Researcher: The target is a DUF218 domain-containing protein from Actinomycetes, possibly just one domain of it.

Target sequence: MTAARAVLYPKVDSPGQVNAVVVVAGAADDRYVYARHLAETGVADRVLVSQPSPSGDKSYSASINAYCANSPVVARDGRRIQIECFEPDVSTTEGEATDATRIARERGYDSLLVVTYWGHVSRVRIYFEQCFDGPVYVTDTPRPLSKSRKDALLHETGGYFKAFLKPAC

Starting minibinder: DEFTKEELEKVIRFLEKMKELAVKTLEERLKKHSSPGAKRKIKREAARALRAARQFLEFYEELLELL

In silico complex, binder last:
Amino acid sequence: MTAARAVLYPKVDSPGQVNAVVVVAGAADDRYVYARHLAETGVADRVLVSQPSPSGDKSYSASINAYCANSPVVARDGRRIQIECFEPDVSTTEGEATDATRIARERGYDSLLVVTYWGHVSRVRIYFEQCFDGPVYVTDTPRPLSKSRKDALLHETGGYFKAFLKPAC
Amino acid sequence: DEFTKEELEKVIRFLEKMKELAVKTLEERLKKHSSPGAKRKIKREAARALRAARQFLEFYEELLELL
């Protein structure tokens, strides 16, 4: 499997249950709705959400703030789902991996499912696996982010190189 | 959403420079660490970076040949 193919056609996981679903920042796409859906259908009782500094996109920041304030979410079966938002020390994928896995270790979690967009799946997996000893699963969203394959390839080309030369952990 | 020849040439040059950087970074890090375990990890990560760079180069060079 070539690195370019891993960006365009990533390995997407569908675990039955994990200790937490983790949402990394990057776009106001379906990742937040999908993470809630996964939790509501029994994949996890907790969603960890990267909440970068509000100095960025105000509309995106406001939507994350609203998402974080709506906790707990009560599933139809009565389970309480905790939405826990954290501000990464560094607003990058490696910073999100470092902080999310620190929280996971503090909570004694054995397994994680990370939600991101299709072009980012493989690099997110690299970073989280660098920092977390248990199983790391990664998925994109059922309706894929509308993003140019060329732009994703170019961005991820640099990102892959950086991920191995300067690992998150 | 198609690559131009100029874009492919730029990313190929970028990757060649990054390969050179990876080798330099490996040499510098090996000098700073004496532990066999740390050196093994450093070599492994550098090998992964170089493999990824070669795989991207192969992909972009094949695209350039089609133009």
């Amino acid at each position: 499997m070539t690195a370019a193919r891993a960006v365009l056609y990533p390995k997407v996981d569908s675990p039955g249950q994990v200790n937490a679903v983790v949402v990394v920042a990057g776009a106001a796409d379906d990742r937040y709705v999908y993470a809630r859906h996964l939790a509501e259908t029994g994949v996890a009782d907790r969603v960890l959400v990267s909440q970068p500094s509000p100095s960025g996109d105000k509309s995106y920041s406001a939507s994350i703030n609203a998402y974080c304030a709506n906790s707990p979410v009560v599933a139809r079966d009565g389970r309480r789902i905790q939405i826990e938002c954290f501000e990464p020390d560094v607003s990058t994928t490696e910073g999100e991996a470092t902080d999310a896995t620190r929280i996971a270790r503090e909570r004694g979690y054995d397994s994680l499912l990370v939600v991101t967009y299709w072009g980012h799946v493989s690099r997110v997996r690299i970073y989280f696996e660098q920092c977390f000893d248990g199983p790391v699963y990664v998925t994109d969203t059922p309706r894929p982010l509308s993003k140019s394959r060329k732009d994703a390839l170019l961005h991820e080309t640099g990102g892959y190189f950086k991920a191995f030369l300067k690992p998150a952990c | 959403d198609e690559f131009t020849k100029e874009e492919l040439e730029k990313v190929i040059r970028f990757l060649e420079k990054m390969k050179e950087l990876a080798v330099k970074t490996l040499e510098e890090r090996l000098k700073k660490h004496s532990s066999p375990g740390a050196k093994r990890k450093i070599k492994r990560e550098a090998a992964r970076a170089l493999r990824a760079a070669r795989q991207f180069l192969e992909f972009y060079e094949e695209l350039l040949e089609l133009l």

Modeller: Every structure and binding outcome here is a computational prediction rather than a measurement.

Researcher: The first candidate carries T25I. Thr25, in the binder's first helix, makes no lasting contact with the target. Gain, loss or no change?

Modeller: No change is predicted. Ile25 reaches the target's Leu165, but that extra hydrophobic contact apparently adds little. The starting design remains the template for the next candidate.

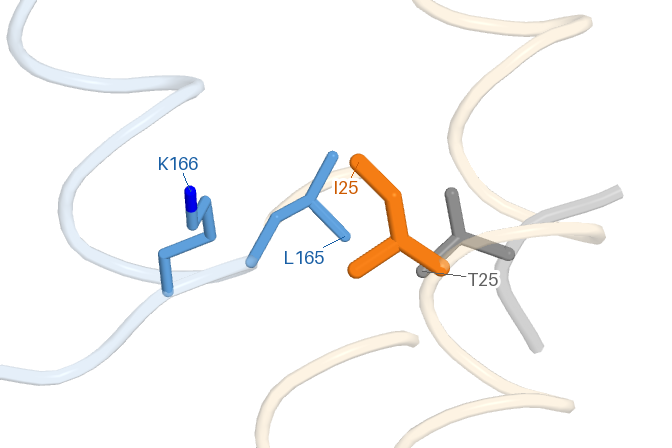
T25I beside target Leu165 and Lys166, with the old side chain in gray, the new one in orange and target residues in blue. In every panel, a dashed line is a polar contact in that particular model; the text goes by what most predictions agree on, which may be fewer bonds.

Researcher: Next is E2Q/E45R/F56R. The backbone of binder Glu2 hydrogen-bonds to target Lys150. In the second helix, Glu45 grazes target Phe164, and Phe56 rests against target Ala3, Ala4, Thr157 and Tyr160. Is this a worse binder than the template?

Modeller: Yes, it is predicted to bind far worse, with no reliable placement on the target. I suspect F56R, which puts a charge where an aromatic ring covered a largely nonpolar patch, but the three mutations aren't separated. The template stays.

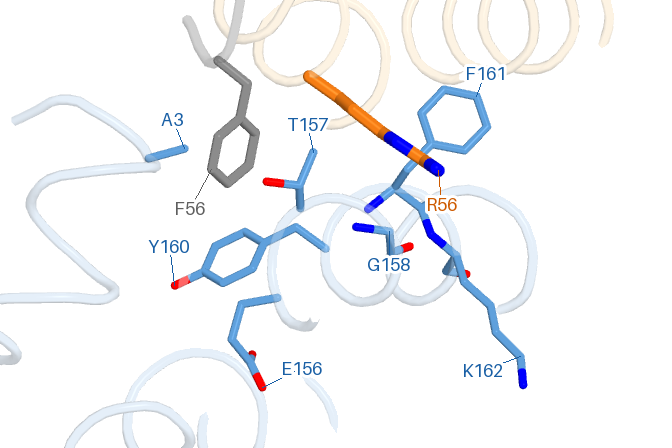
F56R, laid onto the template's pose, near target Ala3, Thr157, Tyr160 and Phe161.

Researcher: What about L15V/R48M/Q55D? Binder Leu15 touches target Thr157, Arg48 lies against target Phe164, and Gln55 contacts target Thr2 and hydrogen-bonds to the backbone of Ala3. Worth it?

Modeller: Probably, yes. A gain in binding is predicted, and this becomes the template. Val15 meets target Phe161, while binder Phe14 picks up Thr157 and Ala22 loses Phe161. Met48 stays on Phe164, and Asp55 keeps the old interactions while also packing against Ala3. Methionine may suit an aromatic neighbor, and aspartate the exposed backbone NH groups at a helix's start, but none can be credited individually.

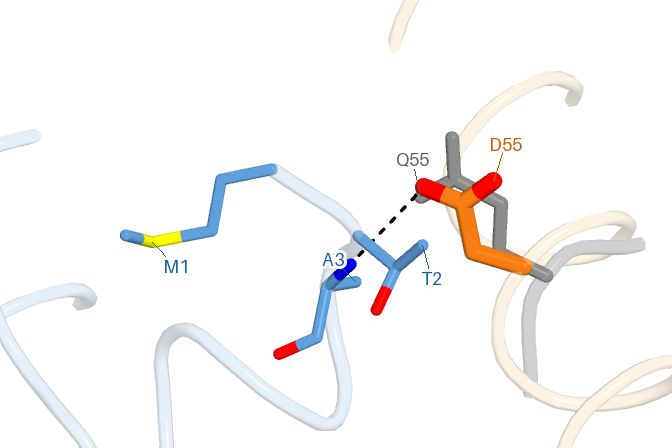
Q55D beside target Met1, Thr2 and Ala3.

Researcher: A quick check on R29I/A53L/F59L. Binder Arg29 brushes target Leu165 and Pro167, Ala53 sits against target Phe161, and Phe59 covers target Ala4, Leu8 and Leu153. Gain, loss or wash?

Modeller: A large predicted loss, and no convincing bound arrangement emerges. Leucine may be too bulky at 53, or a poor substitute for the flat ring at 59, and the arginine could matter too. None of these is kept.

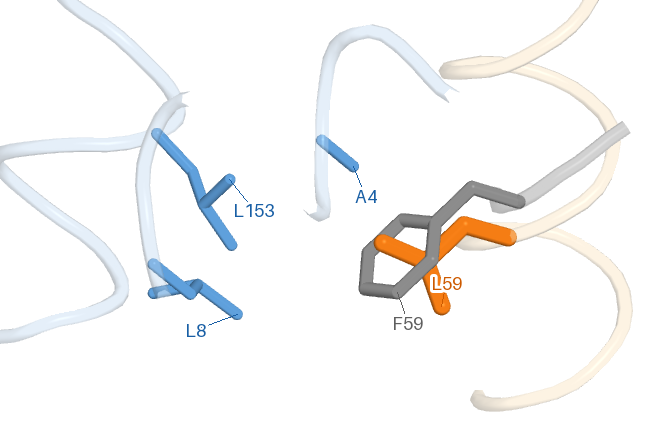
F59L with target Ala4, Leu8 and Leu153.

Researcher: F59Y changes that same binder ring, which lies over target Ala4, Leu8 and Leu153. Does it improve binding, or is it a liability?

Modeller: It improves predicted binding and joins the template. Tyr59 holds on to Ala4 and Leu153, though Leu8 drops away in this model. The added hydroxyl might suit a partly exposed position, but no new hydrogen bond to the target appears, so the contacts don't explain the gain.

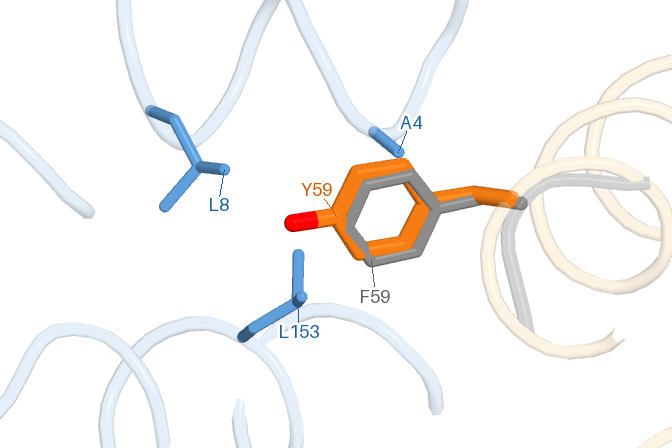
F59Y with target Ala4, Leu8 and Leu153.

Researcher: Now M18V/A22I, in the first helix. Binder Met18 touches target Phe161, and Ala22 touches target Leu165. Gain, loss or no change?

Modeller: A large loss is predicted, so the template stands. Val18 still meets Phe161, and Ile22 contacts Phe161 and Phe164. Binder Arg29 gains hydrogen bonds to the target backbone, but Phe14 loses target Thr157 and Lys41 loses its bond to target Cys169. Two beta-branched residues a turn apart may alter how the helix sits, though either could be responsible.

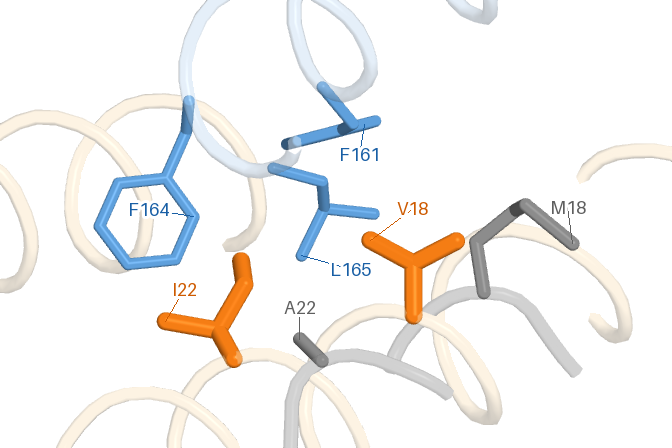
M18V/A22I beside target Phe161, Phe164 and Leu165.

Researcher: Take E45R/A52I/L67A. Binder Glu45 now rests on target Pro167, Ala52 only skims target Ala3, Tyr160 and Phe164, and the terminal Leu67 has no stable target contact. Does this bind worse than the template?

Modeller: Yes, much worse in the prediction, and it is dropped. Arg45 stays on Pro167, Ile52 presses against Tyr160 and Phe164, and Ala67 remains out of contact. Binder Lys41 again loses its bond to Cys169. The added bulk at 52 is a plausible cause, but this candidate can't establish that.

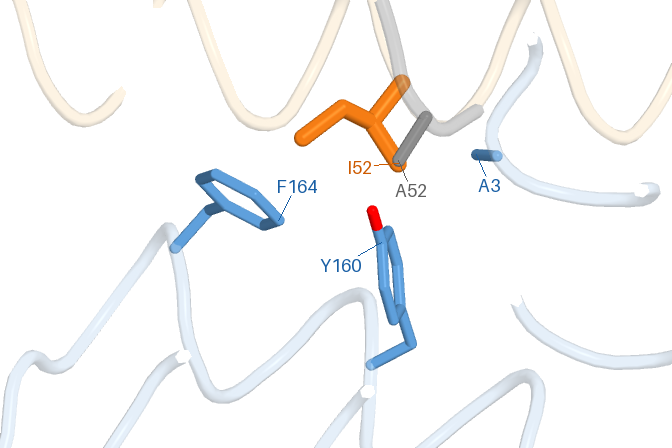
A52I among target Ala3, Tyr160 and Phe164.

Researcher: Then consider A52I alone, replacing the alanine that lightly touches those three target residues. Is it worth making?

Modeller: Probably not; binding is predicted to fall sharply. Ile52 contacts Ala3, Tyr160 and Phe164, yet hydrogen bonds vanish at both ends of the interface, from binder Asp1 to target Ser148 and from Lys41 to Cys169. On this template, the larger side chain may nudge the binder out of position, which could also account for the previous result. Ala52 stays.

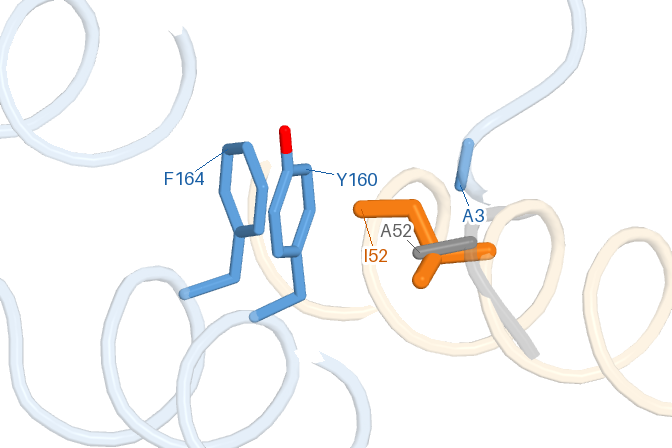
The single mutation A52I with target Ala3, Tyr160 and Phe164.

Researcher: And L67A alone, at the binder's C-terminus, where the leucine has no regular target partner? Gain, loss or wash?

Modeller: A wash, as modelled. Alanine doesn't engage the target either, so this side chain seems to matter little. The template keeps Leu67.

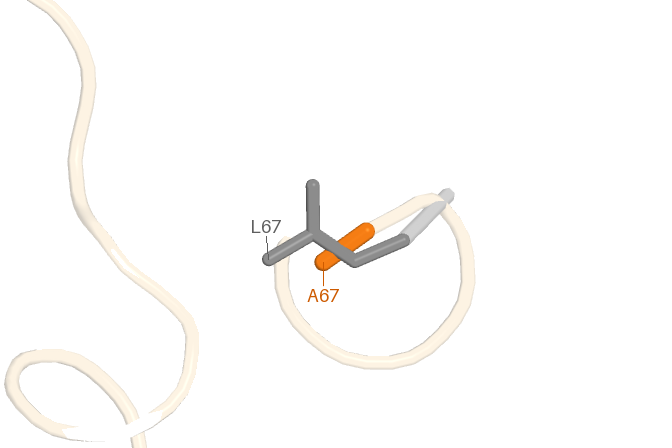
L67A, with no target residue close enough to be drawn.

Researcher: In K19Q/E45R, binder Lys19 just grazes target Phe161 and Glu45 lies against target Pro167. Is the pair an improvement or a liability?

Modeller: Neither; it is predicted to be neutral and isn't adopted. Gln19 remains marginal. Arg45 keeps Pro167 and hydrogen-bonds to the Cys169 backbone, while Lys41 gives up its own bond there, so one donor may simply replace another. Binder Ala22 and Ala49 also reach Phe161, and Arg29 bonds to the Leu165 backbone, with no net benefit.

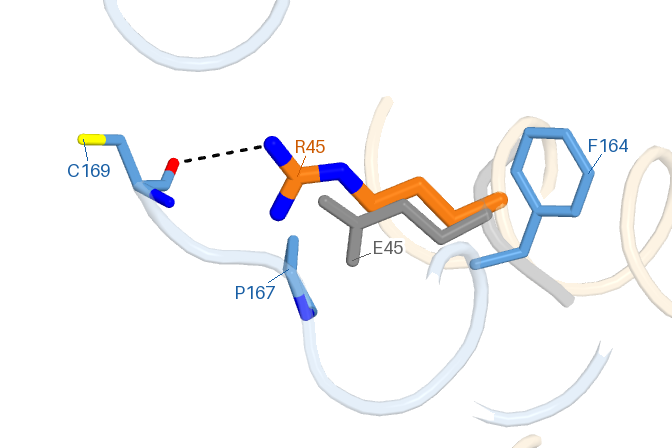
E45R near target Phe164, Pro167 and Cys169.

Researcher: K17R alters a lysine in the binder's first helix that makes no consistent target contact. Gain, loss or no change?

Modeller: No change is expected. Arg17 preserves the positive charge and also stays clear of the target, which probably explains it. The template is unchanged.

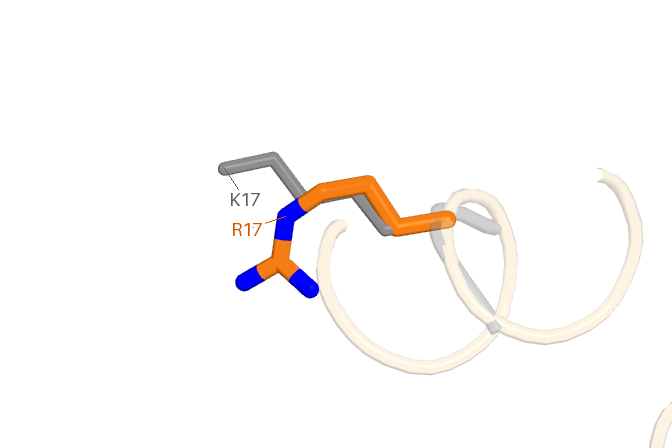
K17R, with no target residue within drawing range.

Researcher: Next, D1L/F3Y/A52P. In the binder's opening loop, Asp1 hydrogen-bonds to target Ser148, and Phe3 nestles against target Lys150, Leu153 and Leu154. Ala52 still skims Ala3, Tyr160 and Phe164. Is the result a worse binder?

Modeller: Yes, far worse by prediction, so it is set aside. Leu1 trades the hydrogen bond for contact with target Arg149, Tyr3 loses Leu153, and Pro52 touches Tyr160. Binder Lys41 and Glu45 also let go of the target's tail. Proline lacks the backbone NH a helix needs and may distort the second helix, although the loop mutations could contribute as well.

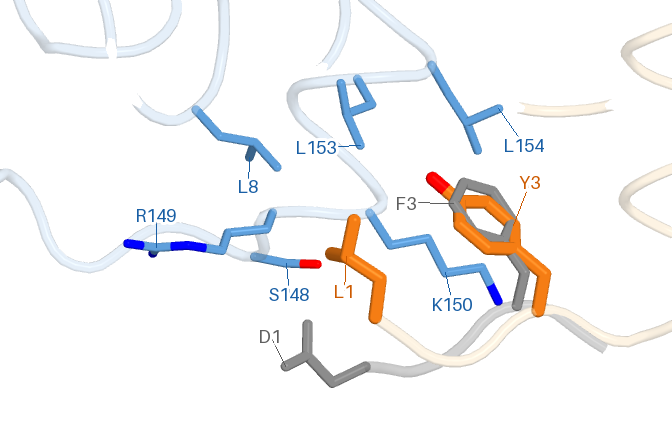
D1L/F3Y near target Ser148, Arg149, Lys150, Leu153 and Leu154.

Researcher: How about F14W/A49I? Binder Phe14 lies over target Thr157 and Gly158, and Ala49 touches target Leu165. Worth it?

Modeller: Probably, yes. Stronger binding is predicted, and both enter the template. Trp14 covers the same residues, while Ile49 spans Phe161, Phe164 and Leu165. Binder Arg29 bonds to the Leu165 backbone, Glu45 reaches Phe164, and Ala52 settles against Tyr160. Glycine leaves room for a broad ring, and isoleucine plausibly fills a hydrophobic gap, but I can't divide the credit.

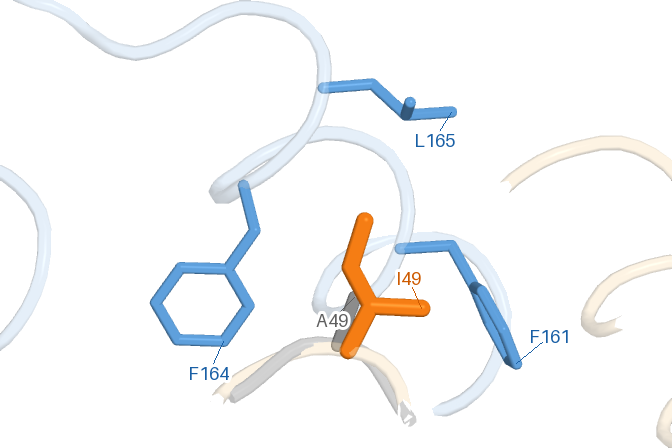
A49I with target Phe161, Phe164 and Leu165.

Researcher: Now K19Q by itself, where the binder's lysine only brushes target Phe161. Gain, loss or wash?

Modeller: A predicted loss, so Lys19 stays. Gln19 touches Phe161 just as lightly, and the contacts offer no explanation. The mutation was tolerated alongside E45R on the previous template, so its cost seems to depend on context.

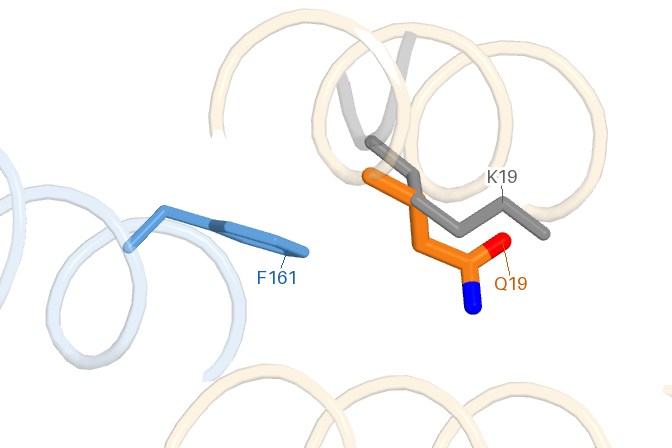
K19Q beside target Phe161.

Researcher: K19Q/L21T pairs that mutation with one at binder Leu21, which has no persistent target contact. Does it help or hurt?

Modeller: Neither; predicted binding roughly matches the template, which is retained. Gln19 now lies more firmly against Phe161, and binder Met18 reaches target Gly158. Thr21 makes no contact, so if it offsets K19Q, it presumably does so indirectly, through a small shift in the helix.

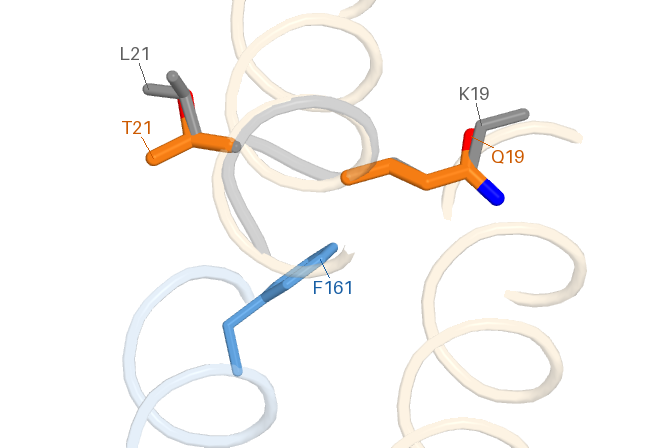
K19Q/L21T with target Phe161.

Researcher: In M48S/F56W, binder Met48 rests on target Phe164, and Phe56 sits among target Ala3, Ala4, Val7, Leu153, Thr157 and Tyr160. Gain, loss or no change?

Modeller: A large loss is predicted, and neither is kept. Ser48 falls short of the target. Trp56 retains most of its neighbors but loses Tyr160, and binder Tyr59 loses the Leu8 contact it has in this template. Uncovering Phe164, forcing a larger ring into a snug site, or both could be the cause.

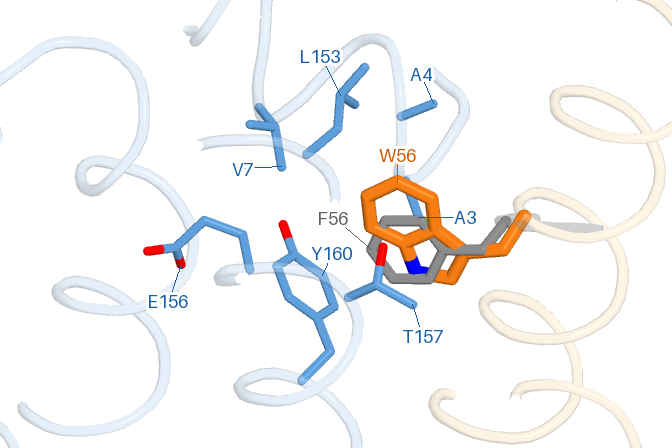
F56W among target Ala3, Ala4, Val7, Leu153, Thr157 and Tyr160.

Researcher: What about A52I on the current template, where binder Ala52 lies against target Tyr160? Is that a worse binder?

Modeller: No, it is predicted to bind about the same. Ile52 contacts Tyr160, Phe161 and Phe164, and binder Met18 gains Gly158, while Phe56 loses Leu153. The same mutation was very costly before F14W/A49I, so those changes may seat the binder in a way that accommodates it. It still brings no benefit, and Ala52 stays.

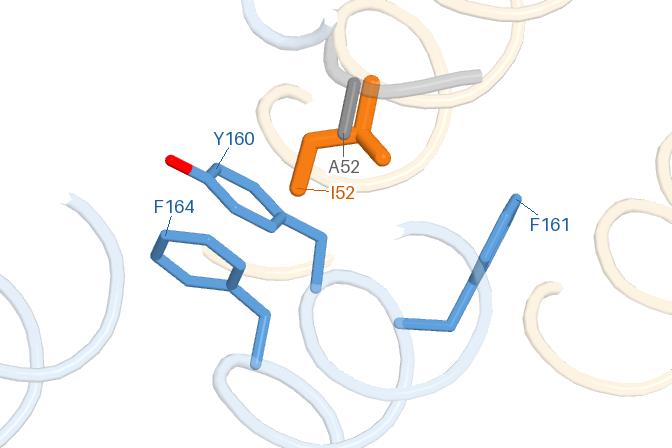
A52I with target Tyr160, Phe161 and Phe164.

Researcher: Which design is best overall?

Modeller: The one carrying F14W/L15V/R48M/A49I/Q55D/F59Y. It is predicted to bind far better than the start, with a confidently modelled interface.

Final minibinder: DEFTKEELEKVIRWVEKMKELAVKTLEERLKKHSSPGAKRKIKREAAMILRAARDFLEYYEELLELL

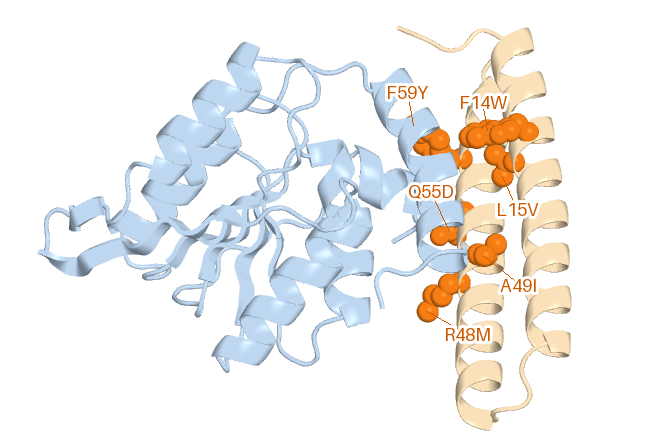
The final complex, with the target in pale blue, the binder in pale orange and side chains that differ from the start as orange spheres.

Researcher: So what does this target want from a binder?

Modeller: The predictions favor two helices covering the hydrophobic surface formed by the target's N-terminal helix and its helix from Arg149 to Leu165. Binder aromatics carry much of the interface: Phe3 on Leu153 and Leu154, Trp14 over Thr157 and Gly158, Phe56 between the two target helices, and Tyr59 on Ala4, Leu8 and Leu153. Around target Phe161, Phe164 and Leu165, they favor medium-sized hydrophobic side chains, namely Val15, Met18, Met48 and Ile49, with small alanines at 22, 52 and 53.

Polar residues complete the modelled fit. Binder Asp1 hydrogen-bonds to target Ser148, Glu7 forms a salt bridge with Lys150, and Tyr60 bonds to Thr157 and the Leu153 backbone. Binder Arg29, Lys41 and Asp55 bond to the target backbone at Leu165, Cys169 and Ala3, respectively.

The predictions argue against arginine or tryptophan at 56, serine at 48, proline at 52 and extra bulk at 22 or 53, though each was tried only with other mutations. Isoleucine at 52 and glutamine at 19 are neutral or harmful depending on context, and the mutations at 17, 25 and 67 offer no predicted gain. Added contact seems useful only when the rest of the binder stays well seated.